The target is large ribosomal subunit protein eL31 from Caldivirga.

Target sequence: MSSNEIILTINLRDVKEASRRIRAPYAARFIKRIIARYVKVDEDKVKLNENLNNLLWSRGIQKPPSRIKVKVTKREDGSVLVEYQG

Starting antibody Fv, numbered sequentially along each chain: VH: QVQLVQSGAEVKKPGASVKVSCKASGYTFTDYFSNWVRQAPRQGLEWMGMINPSDGNTRYAQKFKDRVTMTRDTSTSTVYMELSSLRSEDTAVYYCAREPAINLPKESDYWGQGTLVTVSS VL: DIVMTQTPLSLSVTPGQPASISCRSSESLDQNIGIIELYWYLHKPGQPPQLLIYLGSNRASGVPDRFSGSGSGTDFTLKISRVEAEDVGVYYCMQNRDEPATFGGGTKVEIK

Computed backbone of the complex, before any changes:
Amino acid sequence: MSSNEIILTINLRDVKEASRRIRAPYAARFIKRIIARYVKVDEDKVKLNENLNNLLWSRGIQKPPSRIKVKVTKREDGSVLVEYQG
Amino acid sequence: QVQLVQSGAEVKKPGASVKVSCKASGYTFTDYFSNWVRQAPRQGLEWMGMINPSDGNTRYAQKFKDRVTMTRDTSTSTVYMELSSLRSEDTAVYYCAREPAINLPKESDYWGQGTLVTVSS
Amino acid sequence: DIVMTQTPLSLSVTPGQPASISCRSSESLDQNIGIIELYWYLHKPGQPPQLLIYLGSNRASGVPDRFSGSGSGTDFTLKISRVEAEDVGVYYCMQNRDEPATFGGGTKVEIK
């Protein structure tokens, strides 16, 4: 296991309580904020991969799961990639 | 073997500045944050700030923000902490410490030997 | 800033007996990611501080299994199941949930 990688389970309860209209942008910002706090980088350094973005912006009235598993990778340029795992 | 070797003790007058160095070896310098922590006589440990050696980004405790500057030289694997406008209450042992990477279950934290800075009038 | 309060301020322990050190944070250290950024350090005389426990309960490399960390929320405990002479020093808890990282005031452990 790489020292620049970790698997985390994120609790999305707060996101589920947001209105459906704002839920996707709220979820994206929420995930970026909590990951940035943990890895000690500015929030703008945190990037969500396409699969995670697709989950958050998915079509219809689909309710997000209460928890998601992500892989978080700190890159050499200081950016942090968050990838959906399940 | 991981080592953090700091510069030697210093005696300063109030109002002066001090620059403490911390040379790293035994690991990939740019893969870990470097922290600075101090301990005043008969007091506990106090975090001052950190630097990411890969990009030079710094984060400072609010208490020190106006007086501290942290830099690094990747060619010598060395970080520096400079504290200006010294006061007698800045008398302390100053430590550099490697901050573990985000996935740390197999790694231990390492600290330099400490640098005594004495500020006396 | 998150204030970390340690008790007791000192312990005098007969060799071979257990010791327990308490650390209380002014705010919950729980996060939405199931990680508790609570650390324990030992500052032995003549040495730099040494990491004992990271992320609440994980023993750092080379740390004997007589050391254990536990707790959640605002209440955390370091236990030494059988204190040895080499365990003498000042123990600190530290939180790294928020900047600035903050340390407890320390607990001095001595052999009786």

All structures and outcomes described here are computed, and none is measured by experiment.

Variant 1 carries VH D55N, in CDR-H2, where the aspartate forms a salt bridge with target K45. It is inferior to the starting design by the score. The asparagine cannot be placed reliably, and removal of the charge may contribute to the loss.

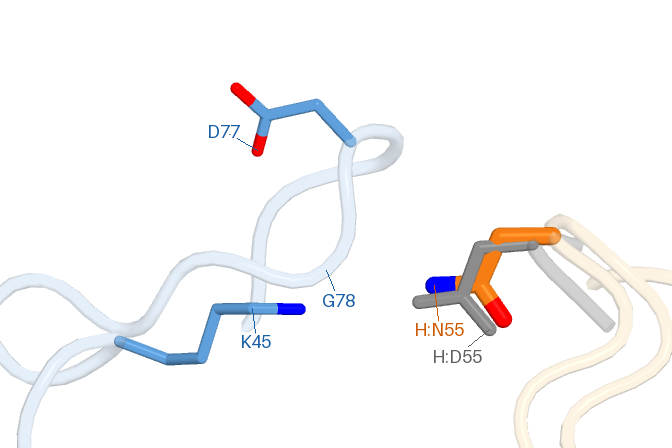
VH D55N overlaid on the earlier design's pose near target K45, with the old side chain in gray, the new one in orange and target residues in blue. Here and below, any dashes link polar atoms that lie close in one sampled model; some don't hold up in repeat predictions, and the text doesn't count them.

Variant 2 introduces VH I102F in CDR-H3, where the isoleucine lies against target N4, E5, I6, V39 and V72. The result is a predicted gain, and this variant becomes the current lead. The phenylalanine contacts target E5, I6, V39 and K74, and its larger ring probably fills this partly hydrophobic patch more fully.

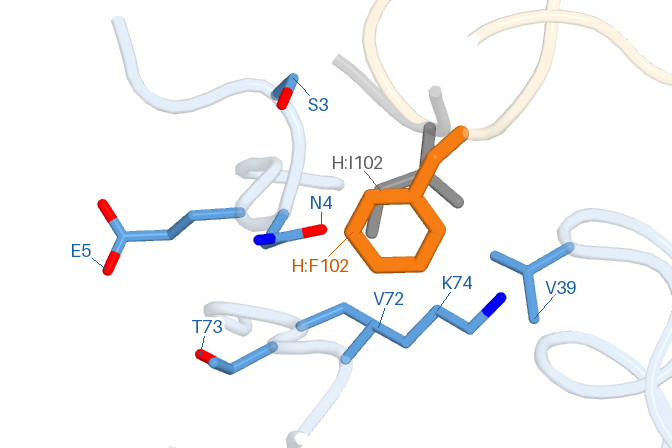
VH I102F among target E5, V39, V72 and K74.

In variant 3, VH K106I replaces a CDR-H3 lysine that rests against target Y38. Predicted affinity is much lower than that of the current lead. The new contacts are uncertain, but a branched isoleucine may be unable to lie along the ring as a long, flexible lysine can.

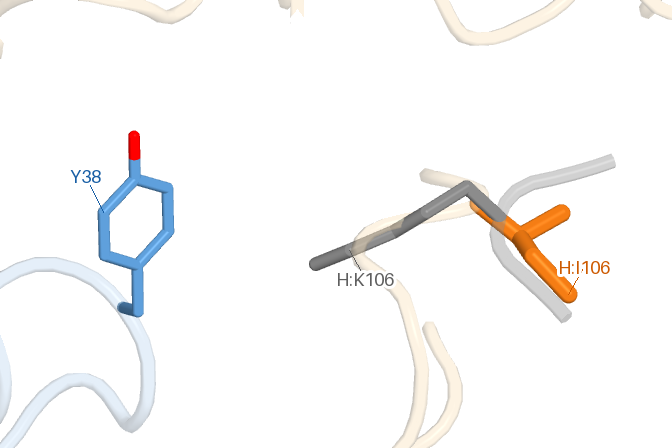
VH K106I beside target Y38.

Variant 4, VH N103D, alters a CDR-H3 asparagine that hydrogen-bonds to the backbone of target S2 and E5 and touches S3 and E5. A large predicted loss follows. No dependable pose emerges, although aspartate lacks the amide hydrogen-bond donor and could be repelled by target E5.

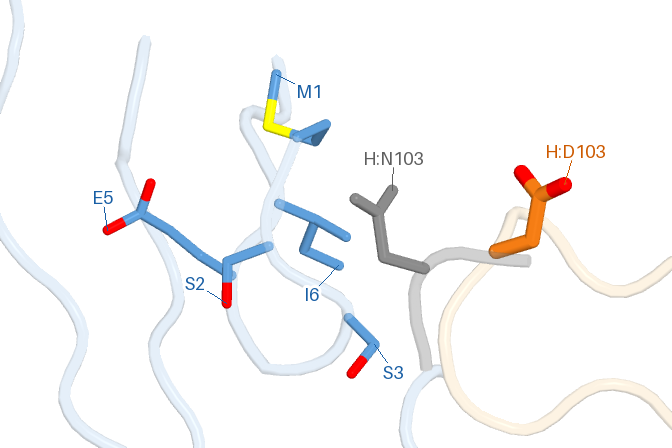
VH N103D superimposed on the earlier design's pose, with target S2, S3 and E5.

Variant 5 carries VH D55T, at an aspartate that has no persistent target contact in the current lead. It is markedly inferior by the score. The position of the threonine is unresolved, and the contacts do not explain the result.

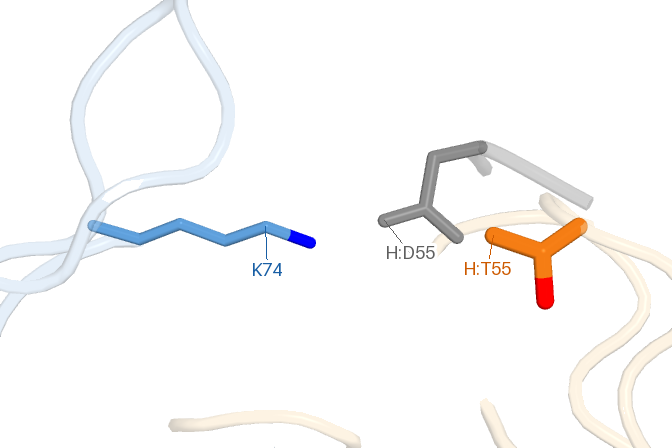
VH D55T shown with target K74.

In variant 6, VH K106P removes the lysine lying against target Y38. The predicted loss is large. The model gives no reliable placement, but proline may both forfeit that contact and distort the CDR-H3 backbone.

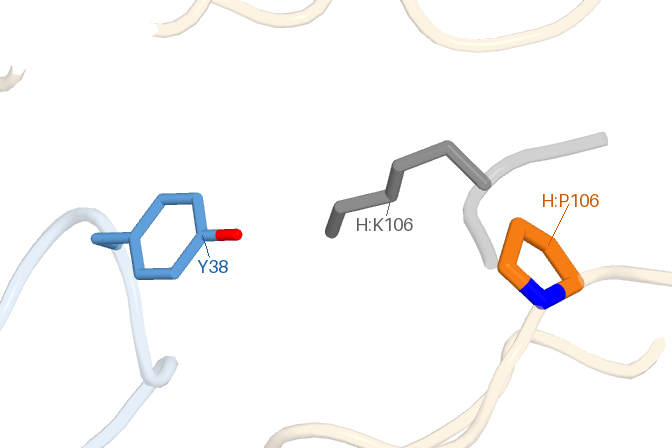
VH K106P next to target Y38.

Variant 7 makes the substitution VL E37W in CDR-L1, where the glutamate only grazes target Y38. Predicted affinity is lower. The contacts of the tryptophan are undetermined, though its bulk may be hard to accommodate here.

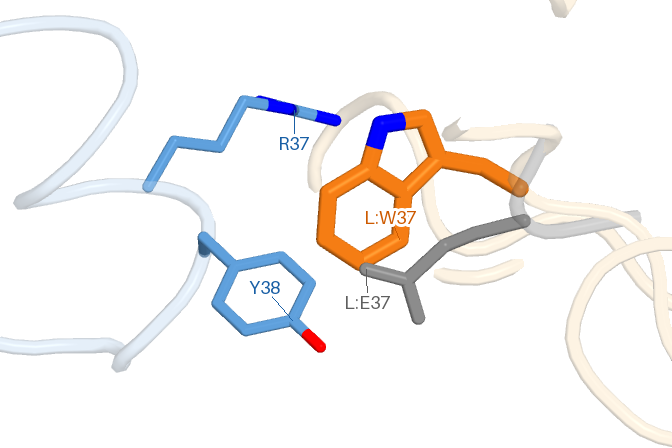
VL E37W near target R37 and Y38.

Variant 8 combines VH F102S with VL N96D. The phenylalanine contacts target E5, I6, V39 and K74, while the CDR-L3 asparagine hydrogen-bonds to target K40. By the score, the pair is far inferior to the current lead. Neither new residue is placed with confidence. Loss of the aromatic packing is a plausible cause, but the two effects cannot be separated.

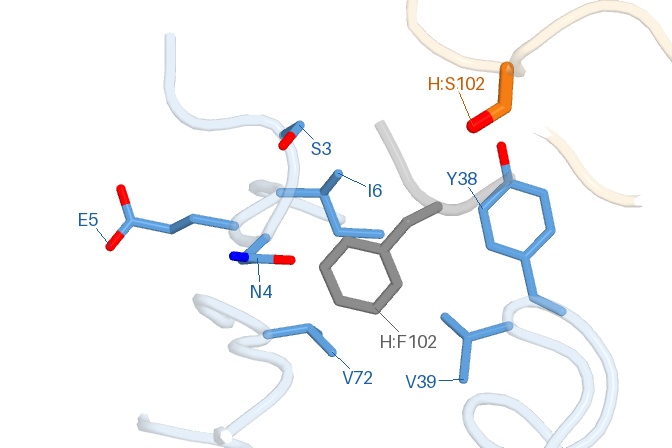
VH F102S overlaid on the earlier design's pose, with target E5, I6, V39 and V72.

In variant 9, VH N103G deletes the side chain that bonds to the backbone of target S2 and E5. Predicted affinity is far lower. The resulting geometry is unclear, but glycine offers no side-chain hydrogen bonds and may also loosen the loop.

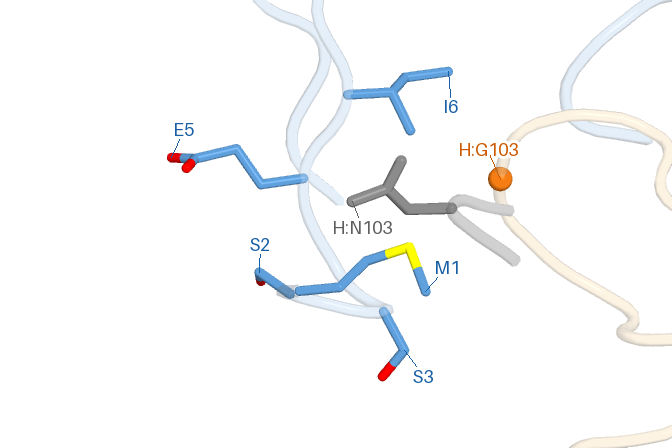
VH N103G beside target S2, S3 and E5.

Variant 10, VH F102V, replaces the ring that meets target E5, I6, V39 and K74. It brings a large predicted loss. Valine has no well-defined pose, yet the ranking of phenylalanine above both isoleucine and valine suggests that size matters here as well as hydrophobicity.

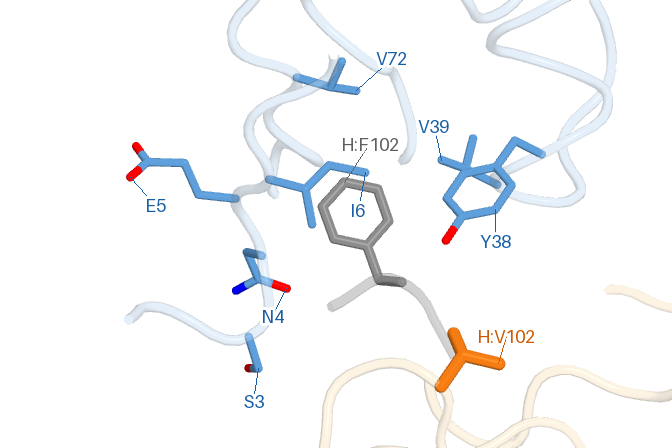
VH F102V laid onto the earlier design's pose, with target I6, V39 and V72.

Variant 11 introduces VL I33G in CDR-L1, where the isoleucine sits against target I10 and Y38. The variant is inferior by the score. Its contacts cannot be assigned, but glycine presumably gives up the nonpolar packing between the target's strand and helix.

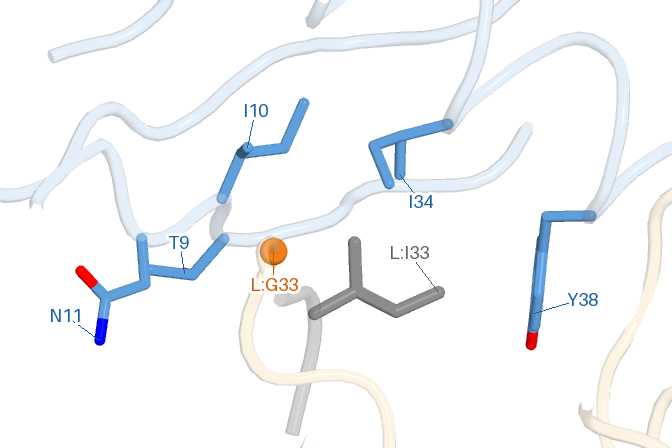
VL I33G with target I10, I34 and Y38.

In variant 12, VH N103S shortens the residue bonded to the backbone of target S2 and E5. The outcome is a predicted loss, though a smaller one than with aspartate or glycine. Serine is not reliably positioned, but its neutral hydroxyl may partly stand in for the amide.

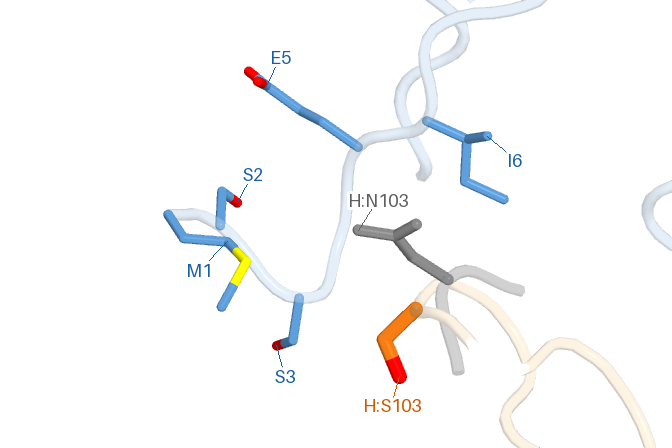
VH N103S near target S2, S3 and E5.

Variant 13 pairs VL N32H with VL G34D in CDR-L1. The asparagine hydrogen-bonds to the backbone of target N11 through both main chain and side chain and touches target F30 and I34, whereas the glycine has no lasting contact. Predicted affinity is much higher, and both substitutions join VH I102F in the current lead.

The histidine keeps the main-chain bond and the helix contacts. The aspartate lies against target T9, pairs with it backbone to backbone, and also hydrogen-bonds through its side chain to that residue's backbone and hydroxyl. Nearby, VL Q31 gains a backbone hydrogen bond to target N11, and VL I35 reaches target L8. The loop appears to be better anchored along the target strand, although this variant alone cannot apportion the gain.

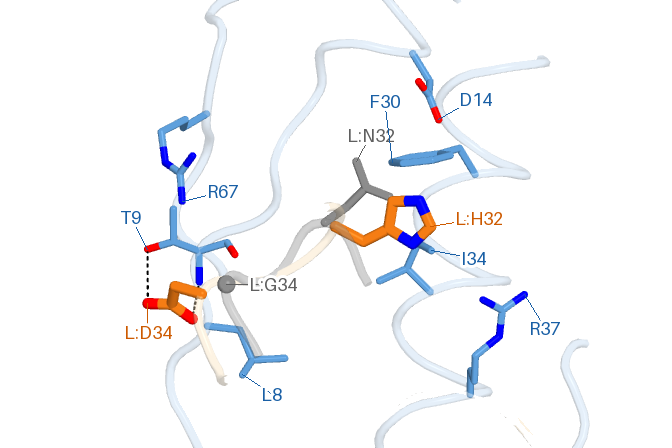
VL N32H and VL G34D with target L8, T9, F30 and I34.

Variant 14 is the reversion VL D34G, which removes the side chain bonded to target T9 and leaves VL H32 in place. It is far inferior to the current lead by the score. Glycine retains the backbone pairing, but the other contacts with target T9 disappear, as does that of VL I35 with target L8. The aspartate thus matters in this background, probably by fastening the loop to the strand.

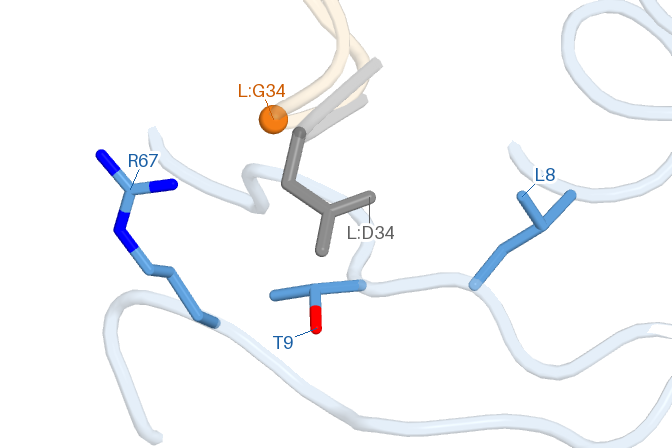
VL D34G beside target L8, T9 and R67.

Variant 15 combines VH E99R in CDR-H3 with VL R97Y in CDR-L3. The glutamate forms a salt bridge with target K40, and VL R97 lies near the similarly charged target R37. Together the substitutions give a predicted loss. VH R99 makes no stable contact, while VL Y97 hydrogen-bonds to target R37. Hydrogen bonds also appear from VL H32 to target D14 and from the VL N96 backbone to target K40. The lost salt bridge may outweigh these additions, but neither substitution is tested alone.

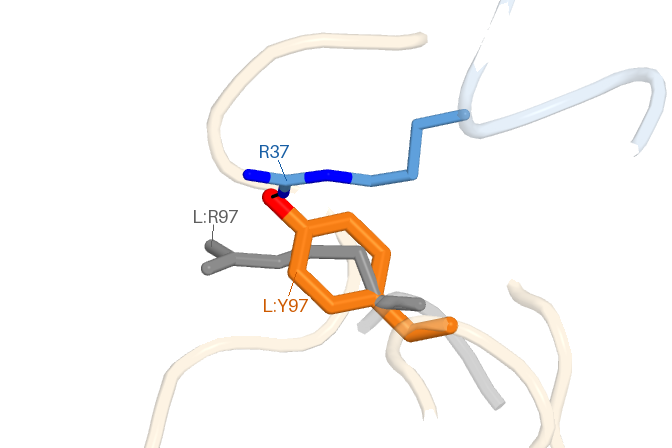
VL R97Y next to target R37.

In variant 16, VH N103R replaces an asparagine that, in the current lead, rests against target N4. Predicted affinity is lower. The arginine only brushes target I6, and VL I35 loses contact with target L8, suggesting that a long, charged side chain fits poorly here.

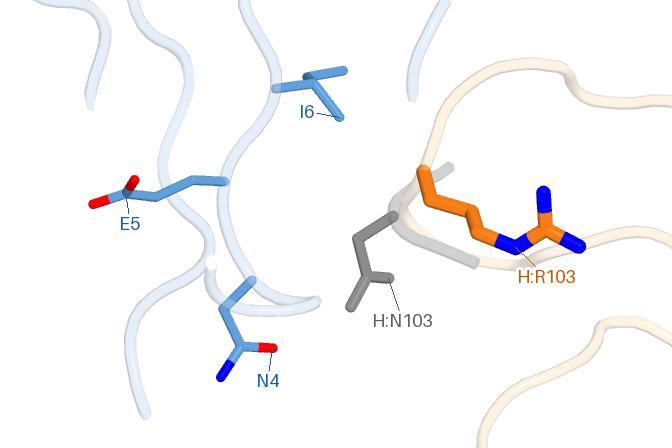
VH N103R with target N4, E5 and I6.

Variant 17 carries VH R59F and VL D34L. The CDR-H2 arginine hydrogen-bonds to the backbone of target V41, and the aspartate bonds to target T9. The combination is strongly inferior by the score. The phenylalanine makes marginal contact with target K40, while the leucine keeps the backbone pairing and touches target T9 and R67. VL I33 gains contact with target L8 and I34, and VL E99 forms a salt bridge with target K40, but VL I35 leaves target Y38. Lost side-chain hydrogen bonds at either substituted site could be responsible.

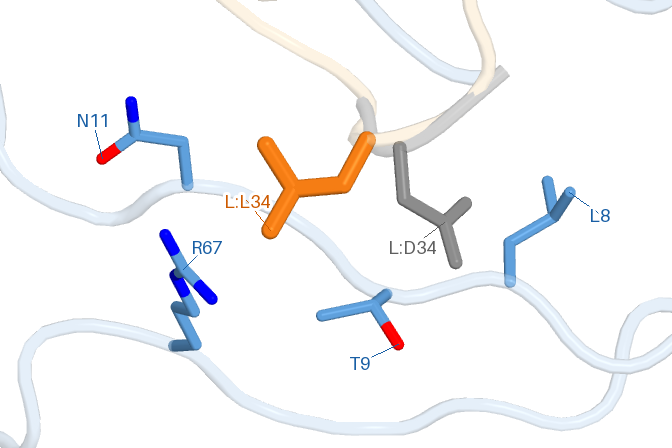
VL D34L near target T9 and R67.

Variant 18 introduces VL H32F, where the histidine pairs with the backbone of target N11 and lies against target F30 and I34. It is superior by the score and becomes the current lead. Phenylalanine preserves these contacts, and its nonpolar ring probably suits the hydrophobic helix face better. Elsewhere, VL E99 gains a salt bridge with target R37, although the positive VH R59 also comes close to that arginine.

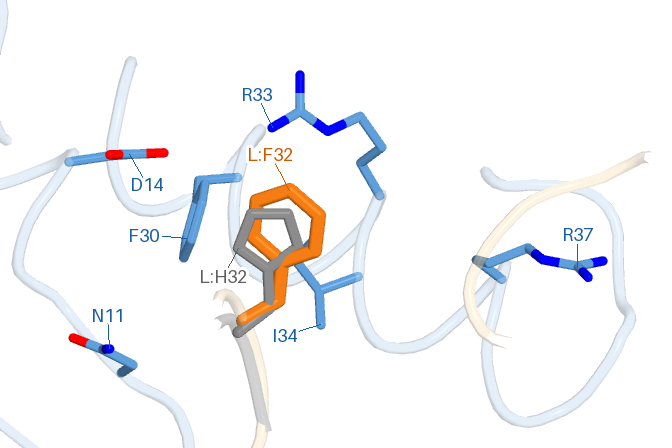
VL H32F with target N11, F30, I34 and R37.

Variant 18 is the best design overall, with much higher predicted affinity than the starting design and a confidently modelled interface. Relative to the start, it carries VH I102F, VL N32F and VL G34D.

Final sequence: VH: QVQLVQSGAEVKKPGASVKVSCKASGYTFTDYFSNWVRQAPRQGLEWMGMINPSDGNTRYAQKFKDRVTMTRDTSTSTVYMELSSLRSEDTAVYYCAREPAFNLPKESDYWGQGTLVTVSS VL: DIVMTQTPLSLSVTPGQPASISCRSSESLDQFIDIIELYWYLHKPGQPPQLLIYLGSNRASGVPDRFSGSGSGTDFTLKISRVEAEDVGVYYCMQNRDEPATFGGGTKVEIK

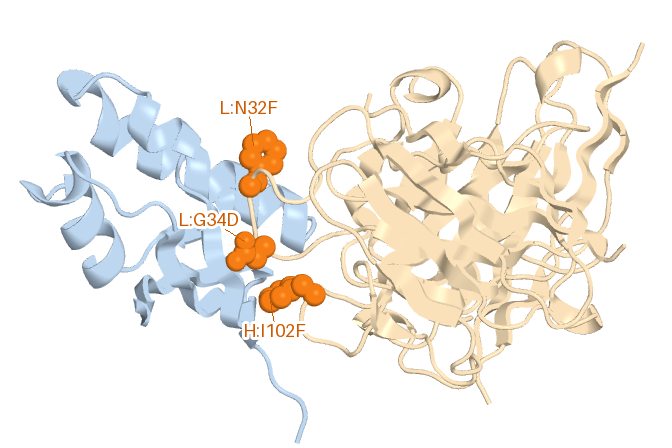
The final complex, with the target in pale blue, the binder in pale orange and the side chains that differ from the start as orange spheres.

The predictions favor a binder that combines aromatic packing with hydrogen bonding along the target strand at T9 and N11. In CDR-L1, this means phenylalanine at VL 32 against target F30 and I34, isoleucines at VL 33 and 35 over target L8, I10 and Y38, and aspartate at VL 34 beside target T9. In CDR-H3, it means a large aromatic residue at VH 102 against target I6, V39 and K74, a neutral amide at VH 103 near the target's N terminus, and lysine retained at VH 106. Glutamates at VH 99 and VL 99 complement target K40 and R37, respectively, although their individual contributions are not isolated.

The predictions disfavor smaller residues at VH 102, glycine at VL 33 or 34, tryptophan at VL 37, and every tested replacement of VH D55, N103 or K106. On the weaker evidence of paired substitutions, they also argue against reversing the charge at VH 99 or placing hydrophobic residues at both VH 59 and VL 34.